Target, an Hpt domain-containing protein from bacteria: MSTWTPDDSLVPLDQDHLDVMTDGDREFAAELIEMYRIDTRQRLEILRTALDGMDWERVEREAHTIKGASSNVGTSLVRSVAFELEKLGHSASMDGAGQLLEQLIQEFARAEEALQAWLSRE
Starting binder, a nanobody: QVQLVESGGGLVRPGGSLRLSCAASGSISGIVARGWYRQAPGKQRELVARITIMGSIKYADSVKGRFTISRDNAKNAVYLQMNSLKPEDTAVYYCNAFQFFEEAYNYWGQGTQVTVSS

A model of the two together, with the target as the first chain:
């Protein structure tokens, strides 16, 4: 069975994105990263519950917000998976939704590692 | 939707003080930072002071010890107390609100002129 996979060119973190977004203010960037991590963890739990209850409007909304926040932080793989899940929520489709959520959780863990490495860069 | 309205600018002698105020109306959901920027003629807009929703504060080096940013969450207002003003502080001061989660976006007020002159 074939499954959707993200664009081969995408990476867990666009290394320069936060520097541009915050005009090189790494303390501000660190606060944005912490806000992102807390917010996304909460939304992933909401997504799990929403999928279990087939609450497609909630699935679409939560995935949309993860997509937007990921775009702002530069976590391109998380953004890409969240976009696919948003589309499934919009179409009210169970087709592959559980697999996409598990993939989103995995890519978020990879993104967290990349963000921590970025914060440690000196 | 966030609208920002500045007040408190004006003309003041060197060494004087001014207090800028910024009222926010509309939805502040998603705003993670509020602040003040300034732009002098022929120069780029620069950060003066920023306060985040977590309470962290940053000042430009040129204003440290002279300017104080504060906020009143009940009024959705942010303030800039400017003491020991110098001619080089002359600029248009802009209130800013930075939205992060839905889309990254800077909301700006219309600006208030601060002129420090003898």
């Amino acid at each position: 069975m074939s499954t959707w996979t993200p664009d081969d060119s995408l990476v867990p973190l666009d290394q320069d994105h936060l520097d541009v977004m915050t005009d090189g203010d790494r303390e501000f960037a660190a606060e944005l990263i912490e806000m992102y991590r807390i917010d996304t963890r909460q939304r992933l739990e909401i997504l799990r519950t929403a999928l279990d209850g087939m609450d497609w409007e909630r699935v679409e909304r939560e995935a949309h917000t993860i997509k937007g926040a990921s775009s702002n932080v530069g976590t391109s793989l998380v953004r890409s998976v969240a976009f696919e899940l948003e589309k499934l929520g919009h179409s009210a489709s169970m087709d592959g939704a559980g697999q996409l959520l598990e993939q989103l959780i995995q890519e978020f863990a990879r993104a967290e590692e990349a963000l921590q490495a970025w914060l440690s860069r000196e | 939707q966030v609208q920002l309205v500045e007040s408190g600018g004006g003309l003041v002698r060197p060494g004087g003080s001014l207090r800028l105020s910024c009222a926010a109306s509309g939805s502040i959901s998603g705003i993670v930072a509020r602040g003040w920027y300034r732009q002098a003629p022929g120069k780029q807009r620069e950060l003066v002071a920023r306060i985040t929703i977590m309470g962290s504060i940053k000042y430009a080096d040129s204003v440290k010890g002279r300017f104080t940013i504060s906020r009143d969450n009940a009024k959705n207002a942010v303030y800039l107390q400017m003491n020991s003003l110098k001619p080089e502080d002359t600029a248009v001061y802009y209130c800013n609100a930075f939205q992060f989660f839905e889309e990254a976006y800077n909301y700006w007020g219309q600006g208030t002129q601060v002129t420090v002159s003898s």

The binder's residues are numbered straight along the chain shown, not by an antibody scheme. The site is a largely helical face of the target. Met21, Phe28, Leu32, Met35 and Tyr36 give it a greasy, partly aromatic surface, ringed by the acids Asp23, Asp25, Glu27, Glu31 and Asp39, with Arg43, Thr65, Ala69 and Asn72 alongside.

In the starting design, CDR1 and CDR2 covered the acidic side. Arg50 formed a salt bridge with target Asp25 and lay against Phe28, while Thr52 and Ser56 hydrogen-bonded to Glu31. CDR3 brought Phe98 to Met21, Phe28 and Leu32, Phe100 to Leu32 and Asn72, and Phe101 to Met35 and Asp39. The structures and the binding changes alike were computed by a model; nothing here was measured at the bench.

## Ala33 to proline, Phe101 to leucine

This variant put proline in place of Ala33 in CDR1 and leucine in place of Phe101 in CDR3. Its predicted grip on the target loosened greatly, so the working design stayed as it was. Ala33 had touched target Phe28, and Pro33 had no steady contact. Phe101 had rested on Met35 and Asp39; Leu101 reached only Thr65, and the whole binder shifted. Leucine is smaller than phenylalanine and not aromatic, which may have cost it that hold, though the proline could share the blame.

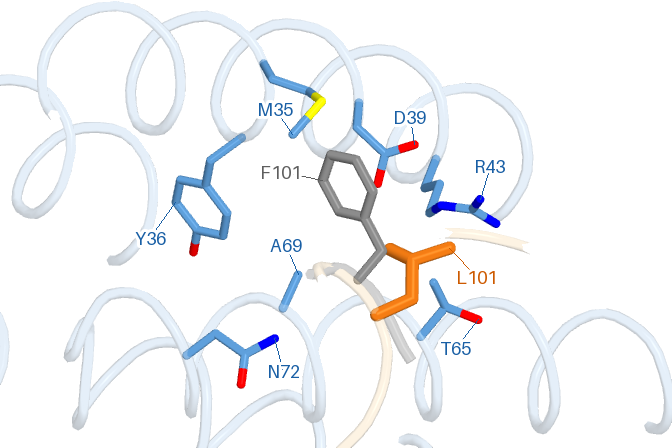
Leucine in place of Phe101, with target residues including Met35, Asp39 and Thr65; the old side chain is gray, the new one orange and the target blue. Only one of the repeated predictions is pictured each time, with dashes for its possible hydrogen bonds; the text goes by what most predictions agree on, which may be fewer bonds.

## Ser56 to alanine, Lys58 to arginine

Here alanine took the place of Ser56 and arginine that of Lys58, both in CDR2. The binder's modelled hold on the target was about unchanged, and the working design was kept. Ser56 had hydrogen-bonded to target Glu31, which Ala56 could only touch. Lys58 had sat against Asp25, and Arg58 added a salt bridge to it. The lost hydrogen bond and the gained charge pair may have offset each other.

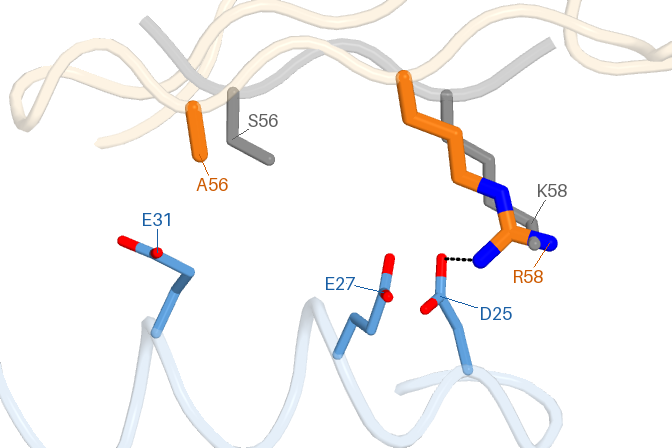
Alanine in place of Ser56 and arginine in place of Lys58, near target Asp25, Glu27 and Glu31.

## Arg50 to alanine, Ser56 to aspartate

Introduced into the working design, alanine in place of Arg50 and aspartate in place of Ser56 produced a large predicted loss in binding, and neither swap was carried forward. Arg50 had paired with target Asp25 and covered Phe28; Ala50 had no steady contact. Asp56 gave up the hydrogen bond to Glu31 and sat close to Glu27, another negative charge. Both swaps made the binder less positive against an acidic patch, a likely reason for the loss, but their shares can't be separated.

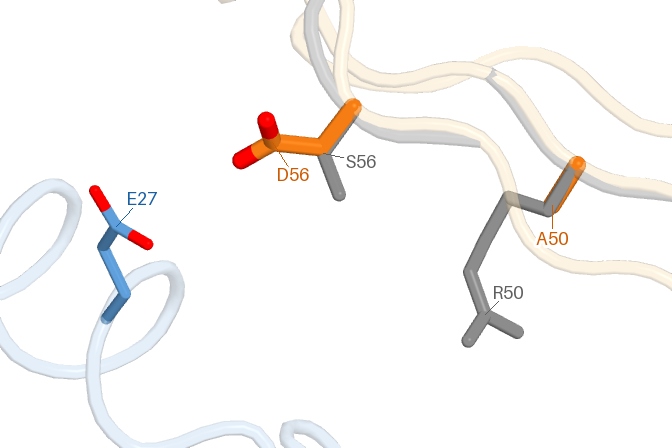
Alanine in place of Arg50 and aspartate in place of Ser56, with the old binder laid onto the new pose and target Glu27 drawn.

## Ala33 to glycine, Phe98 to tryptophan

Glycine in place of Ala33 and tryptophan in place of Phe98, compared with the working design, gave looser predicted binding, so the design was left alone. Gly33 lost the contact with target Phe28. Phe98 had spanned Met21, Phe28 and Leu32, whereas Trp98 kept only Phe28. Tryptophan's extra bulk may have suited this spot poorly, even though it is aromatic too.

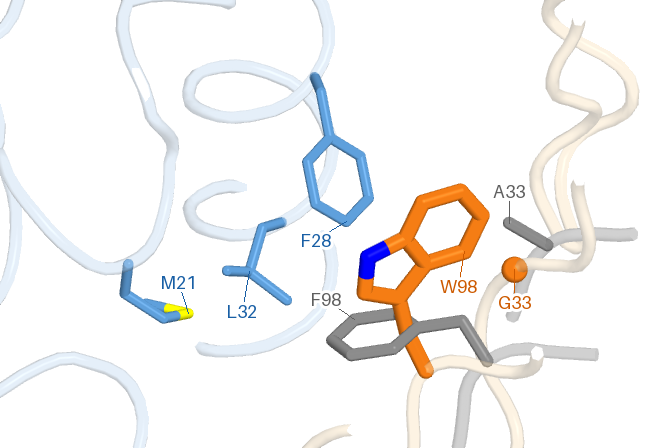
Tryptophan in place of Phe98 and glycine in place of Ala33, near target Met21, Phe28 and Leu32.

## Lys58 to phenylalanine, Phe101 to tyrosine

With phenylalanine in place of Lys58 and tyrosine in place of Phe101, binding was predicted to improve over the working design, and both swaps were adopted. Phe58 still rested on target Asp25, without lysine's charge. Tyr101 gave up Met35 and a backbone hydrogen bond with Ala69, but hydrogen-bonded to Asp39 and touched Thr65. Elsewhere, Arg50 and Tyr37 both engaged Asp23. Tyrosine's hydroxyl can bond to an acid where phenylalanine cannot, which plausibly helped, though Phe58 arrived at the same time.

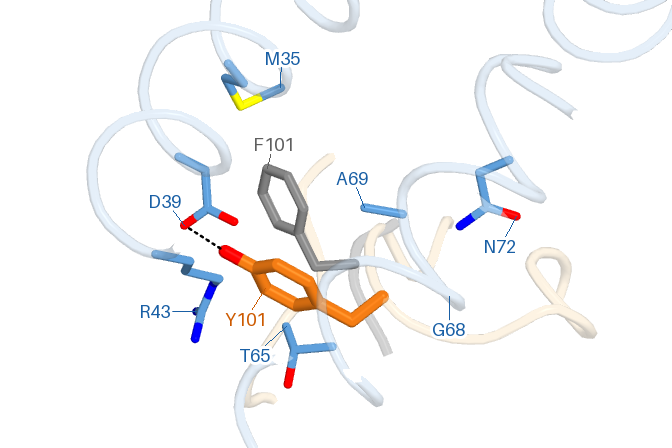
Tyrosine in place of Phe101, with target residues including Asp39, Arg43 and Thr65.

## Thr52 to serine, Gln99 to aspartate

This variant carried serine in place of Thr52 and aspartate in place of Gln99. According to the prediction it bound the target better than the working design, and it became the new one. Ser52 kept the hydrogen bond to target Glu31 and the contact with Phe28, losing only some contact with Glu31. Residue 99 hydrogen-bonded to Asn72 through its backbone before and after. The one new contact was a hydrogen bond from Tyr101 to Arg43, which may account for the gain; the swapped residues' own contacts do not.

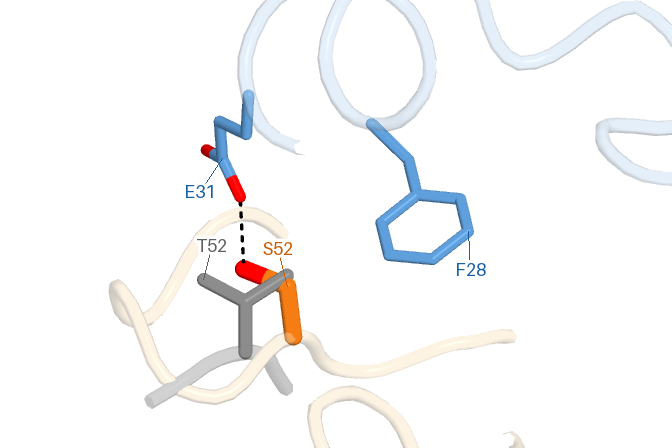
Serine in place of Thr52, near target Phe28 and Glu31.

## Glu102 to arginine, Ala104 to glycine

Arginine replaced Glu102 and glycine replaced Ala104, both in CDR3. The predicted grip on the target loosened, and the working design stood. Both positions kept their backbone hydrogen bonds to target Asn72. The losses were at their neighbours: Phe100 came away from Met35 and Asp39, and Tyr101 lost its hydrogen bond to Arg43. Glycine is more flexible than alanine and may have loosened the loop, but arginine could equally be responsible.

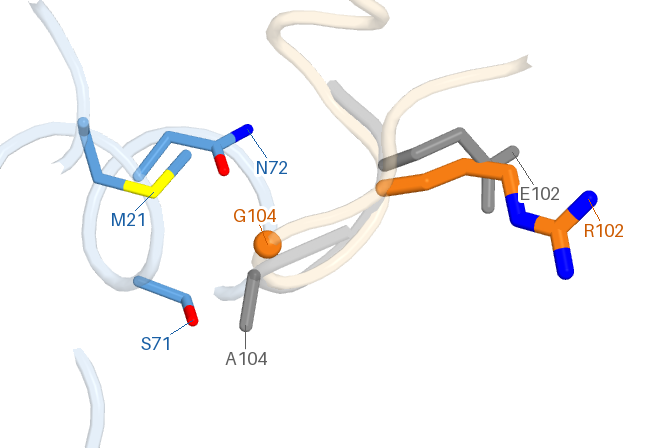
Glycine in place of Ala104 and arginine in place of Glu102, near target Met21, Ser71 and Asn72.

## Met54 to leucine, Ala104 to glycine

Leucine in place of Met54 was paired with glycine in place of Ala104. The binder's hold on the target was predicted to be weaker, so neither swap was kept. Leu54 rested on target Glu31 just as methionine had. Gly104 lost its backbone hydrogen bond to Asn72 and made only marginal contact. Phe100 and Tyr101 lost the same contacts as in the previous variant, which also carried Gly104, so the glycine is the likelier culprit.

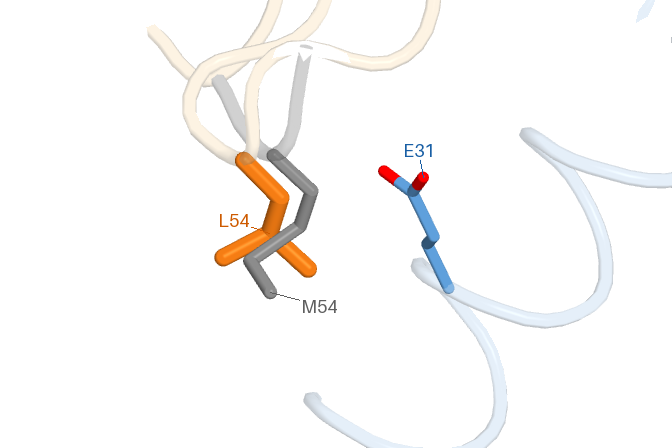
Leucine in place of Met54, near target Glu31.

## Met54 to leucine, Phe98 to asparagine

Introduced into the working design, leucine in place of Met54 and asparagine in place of Phe98 produced no clear net change in predicted binding, and the design stayed as it was. Leu54 again kept to target Glu31. Asn98 gave up Met21 and Leu32, held on to Phe28 and hydrogen-bonded to Asn72. Phe100 lost its backbone hydrogen bond to Asn72, while binder Glu103 formed a salt bridge with target Lys67. The new polar contacts may have paid for the lost greasy ones.

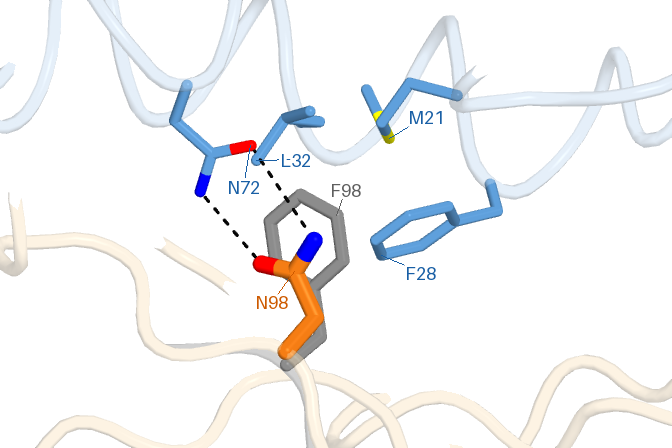
Asparagine in place of Phe98, near target Met21, Phe28, Leu32 and Asn72.

## Ala33 to leucine, Ser56 to tryptophan

Leucine in place of Ala33 and tryptophan in place of Ser56, compared with the working design, gave much looser predicted binding and were dropped. Leu33 made no steady contact, and Val32 beside it came off target Phe28. Trp56 still touched Glu27 but lost the hydrogen bond to Glu31. Arg50 also lost its hydrogen bond to the backbone of Thr22. Ala56 had lost the Glu31 bond earlier at no net cost, so the added bulk of one or both swaps seems the better explanation.

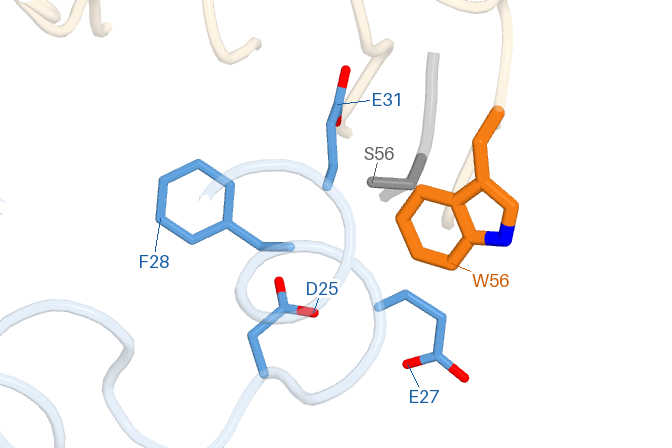
Tryptophan in place of Ser56, near target Asp25, Glu27, Phe28 and Glu31.

## Met54 to phenylalanine, Phe100 to leucine

For phenylalanine in place of Met54 and leucine in place of Phe100, binding was predicted to deteriorate sharply against the working design, which was retained. Phe54 kept target Glu31 and added Met35. Leu100 held Leu32, Met35 and Ala69 but lost Tyr36 and Asp39, and Tyr101 lost its hydrogen bonds to Asp39 and Arg43. Leucine, smaller and not aromatic, probably filled this spot less well.

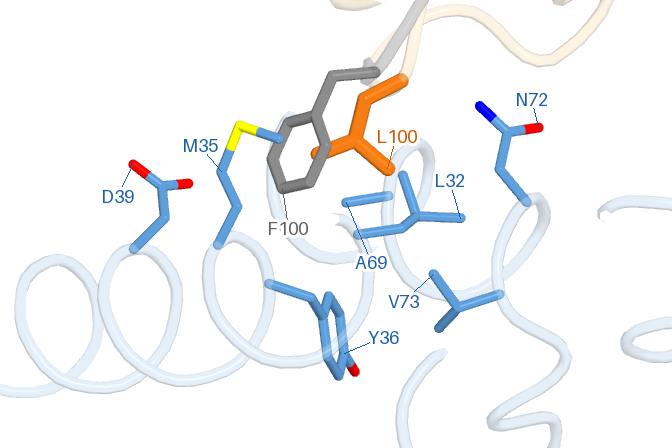
Leucine in place of Phe100, with target residues including Leu32, Met35, Tyr36 and Asp39.

## Arg50 to tyrosine, Ser56 to glycine

This variant had tyrosine in place of Arg50 and glycine in place of Ser56. According to the prediction it bound the target far worse than the working design, so it went no further. Arg50 had made salt bridges to target Asp23 and Asp25, hydrogen bonds to the backbone of Met21 and Thr22, and contact with Phe28. Ser56 had bonded to Glu31. The model could not place the new binder reliably, so its contacts cannot be read. Tyrosine lacks the positive charge those acids had been paired with, a likely part of the trouble.

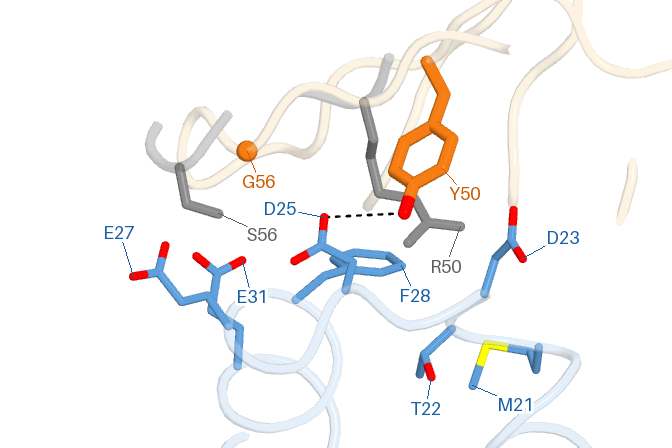
Tyrosine in place of Arg50 and glycine in place of Ser56, with target residues including Asp23, Asp25, Phe28 and Glu31.

## Gly30 to serine, Tyr105 to phenylalanine

Serine took the place of Gly30 in CDR1, and phenylalanine that of Tyr105 in CDR3. The predicted grip on the target tightened, and both swaps entered the working design. Residue 30 had no steady contact before or after. Tyr105 had only brushed target Asn72, while Phe105 settled against Met21. Losing a polar hydroxyl plausibly suited that greasy neighbour. Tyr101 also gained contact with Ala69, though Glu103 lost a salt bridge with Arg79.

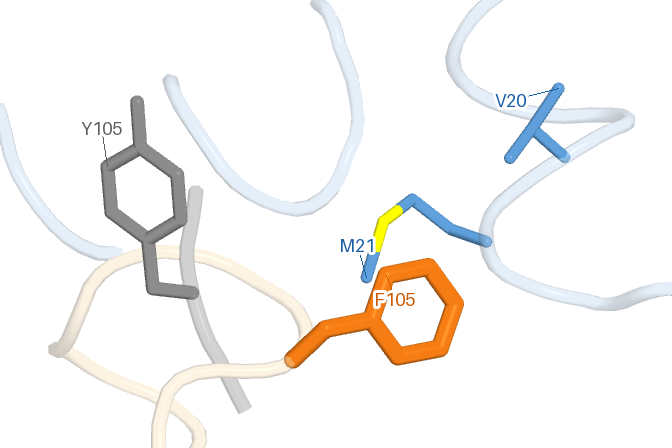
Phenylalanine in place of Tyr105, near target Val20 and Met21.

## Ala33 to methionine, Tyr101 to phenylalanine

Methionine replaced Ala33 and phenylalanine replaced Tyr101. The binder's modelled hold on the target was much weaker, and the working design was kept. Met33 still touched target Phe28. Phe101 kept Asp39, Thr65 and Ala69 but lost the hydrogen bonds to Asp39 and Arg43, and Ser56 lost its bond to Glu31. Phenylalanine has no hydroxyl to make such bonds, a probable contributor, though methionine's effect is not isolated.

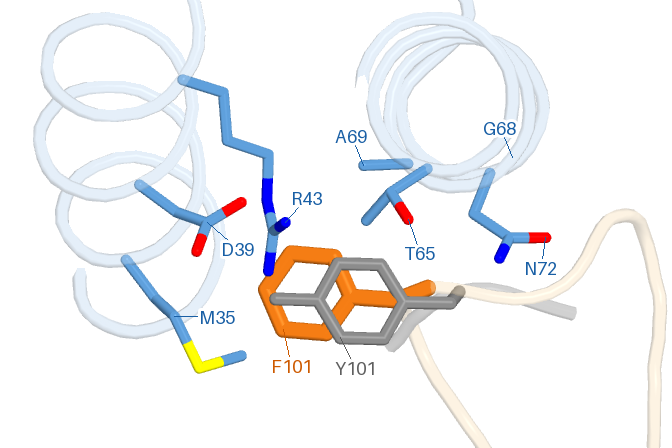
Phenylalanine in place of Tyr101, with target residues including Asp39, Arg43, Thr65 and Ala69.

## Phe100 to tyrosine, Glu102 to phenylalanine

Introduced into the working design, tyrosine in place of Phe100 and phenylalanine in place of Glu102 produced a predicted loss in binding, and neither was adopted. Tyr100 kept every contact of Phe100 and added a hydrogen bond to target Asp39. Phe102 kept its backbone bond to Asn72. Tyr101, however, came off Asp39 and Ala69. That may be part of the cost, but the contacts do not fully explain it.

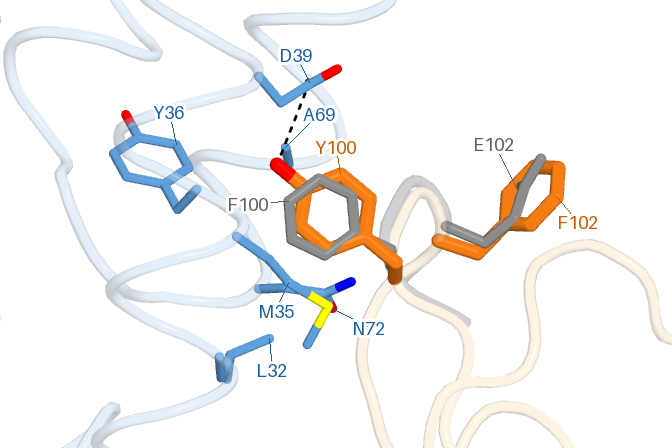
Tyrosine in place of Phe100 and phenylalanine in place of Glu102, with target residues including Met35, Tyr36, Asp39 and Asn72.

## Arg50 to asparagine, Phe100 to isoleucine

Asparagine in place of Arg50 and isoleucine in place of Phe100, compared with the working design, gave far looser predicted binding, so the design did not change. Once more the model found no dependable placement, leaving no new contacts to interpret. The swaps removed a positive charge facing target Asp25 and an aromatic ring resting among Leu32, Met35 and Tyr36. Either loss could plausibly be costly.

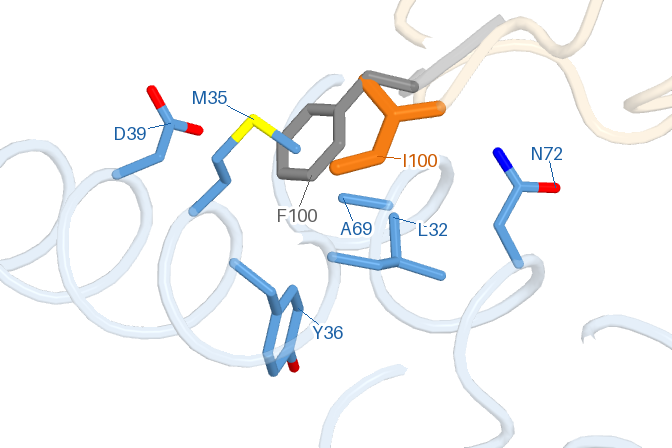
Isoleucine in place of Phe100, with target residues including Leu32, Met35, Tyr36 and Asn72.

## Phe98 to tryptophan, Tyr101 to threonine

With tryptophan in place of Phe98 and threonine in place of Tyr101, binding was predicted to fall far below that of the working design, which stood. Trp98 kept target Met21 and Phe28 but lost Leu32 and Asn72. Thr101 retained only a faint contact with Thr65, losing Asp39, Arg43 and Ala69. Threonine is probably too small to replace tyrosine here, and new contacts from Tyr37 and Arg50 to Asp23 did not make up for it.

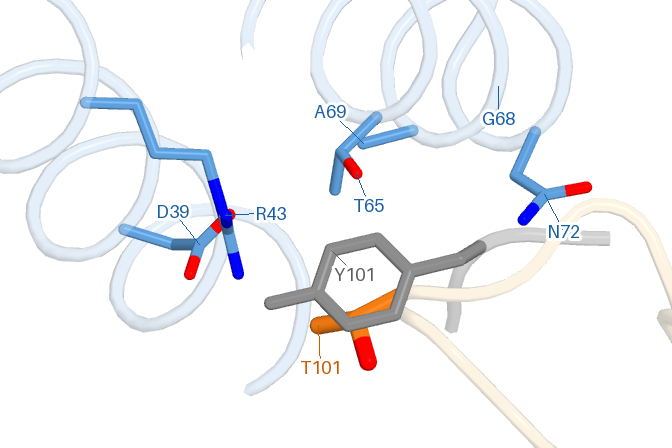
Threonine in place of Tyr101, with target residues including Asp39, Arg43, Thr65 and Ala69.

## Phe58 to asparagine, Tyr101 to phenylalanine

This variant placed asparagine at Phe58 and phenylalanine at Tyr101. According to the prediction it bound the target far worse than the working design, and it was set aside. Asn58 hydrogen-bonded to target Asp25 but lost Gly24. Phe101 again lost the hydrogen bonds to Asp39 and Arg43, and Phe100 came off Met35 and Asp39. The missing hydroxyl is a likely factor, as it was when Phe101 was paired with Met33.

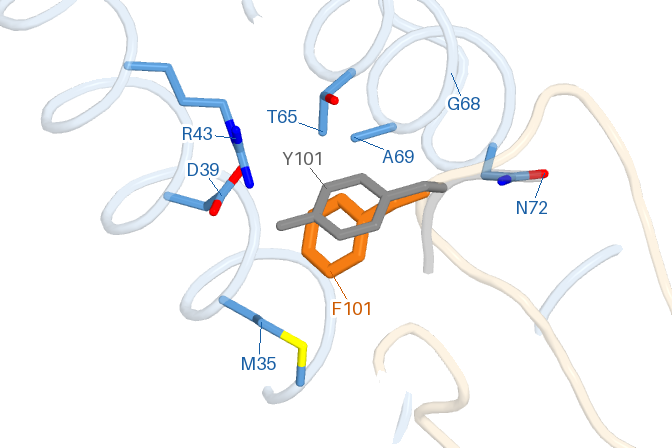
Phenylalanine in place of Tyr101, with target residues including Met35, Asp39, Arg43 and Thr65.

## The design that emerged

The best design overall was the variant that brought in Ser30 and Phe105, on top of Ser52, Phe58, Asp99 and Tyr101. It was predicted to bind far better than the start.

Final binder: QVQLVESGGGLVRPGGSLRLSCAASGSISSIVARGWYRQAPGKQRELVARISIMGSIFYADSVKGRFTISRDNAKNAVYLQMNSLKPEDTAVYYCNAFDFYEEAFNYWGQGTQVTVSS

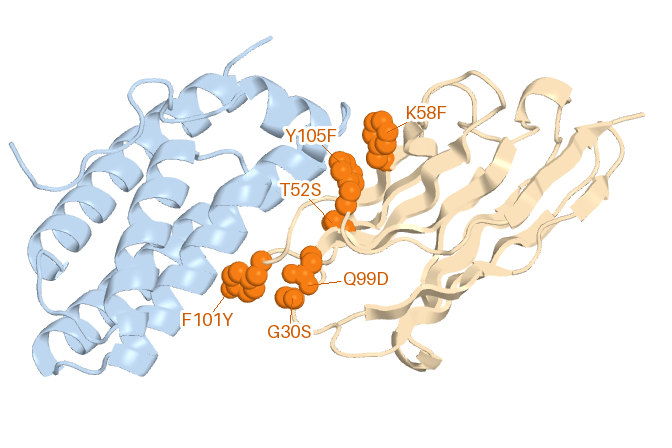
The whole final complex, with the target pale blue, the binder pale orange and the side chains that differ from the start as orange spheres.

## What this target wants from a binder

The predictions favor a positive charge at position 50, facing target Asp23 and Asp25. Alanine, tyrosine and asparagine there all came with large losses, though always beside a second swap. Position 101 favors tyrosine, which is aromatic and can hydrogen-bond to Asp39 and Arg43; leucine, phenylalanine and threonine all featured in much weaker variants. Position 100 favors phenylalanine among Leu32, Met35 and Tyr36, since leucine, isoleucine and even tyrosine came with losses.

Position 105 appears to prefer a greasy ring against Met21. Position 98 is less strict: tryptophan appeared twice in weaker variants, yet asparagine, paired with Leu54, held even. Position 33 favors small alanine by Phe28, as proline, glycine, leucine and methionine all accompanied losses. Phenylalanine at 58 arrived with a gain, but its own share is unknown.

At position 56, serine can bond to Glu31, but alanine was tolerated alongside Arg58. Best avoided there, with some doubt, are negative charge near Glu27 and large bulk. Glycine at 104 is also a poor bet, having appeared in two weaker variants. Each of these lessons comes from paired swaps and modelled binding, so each is a lead to test one swap at a time.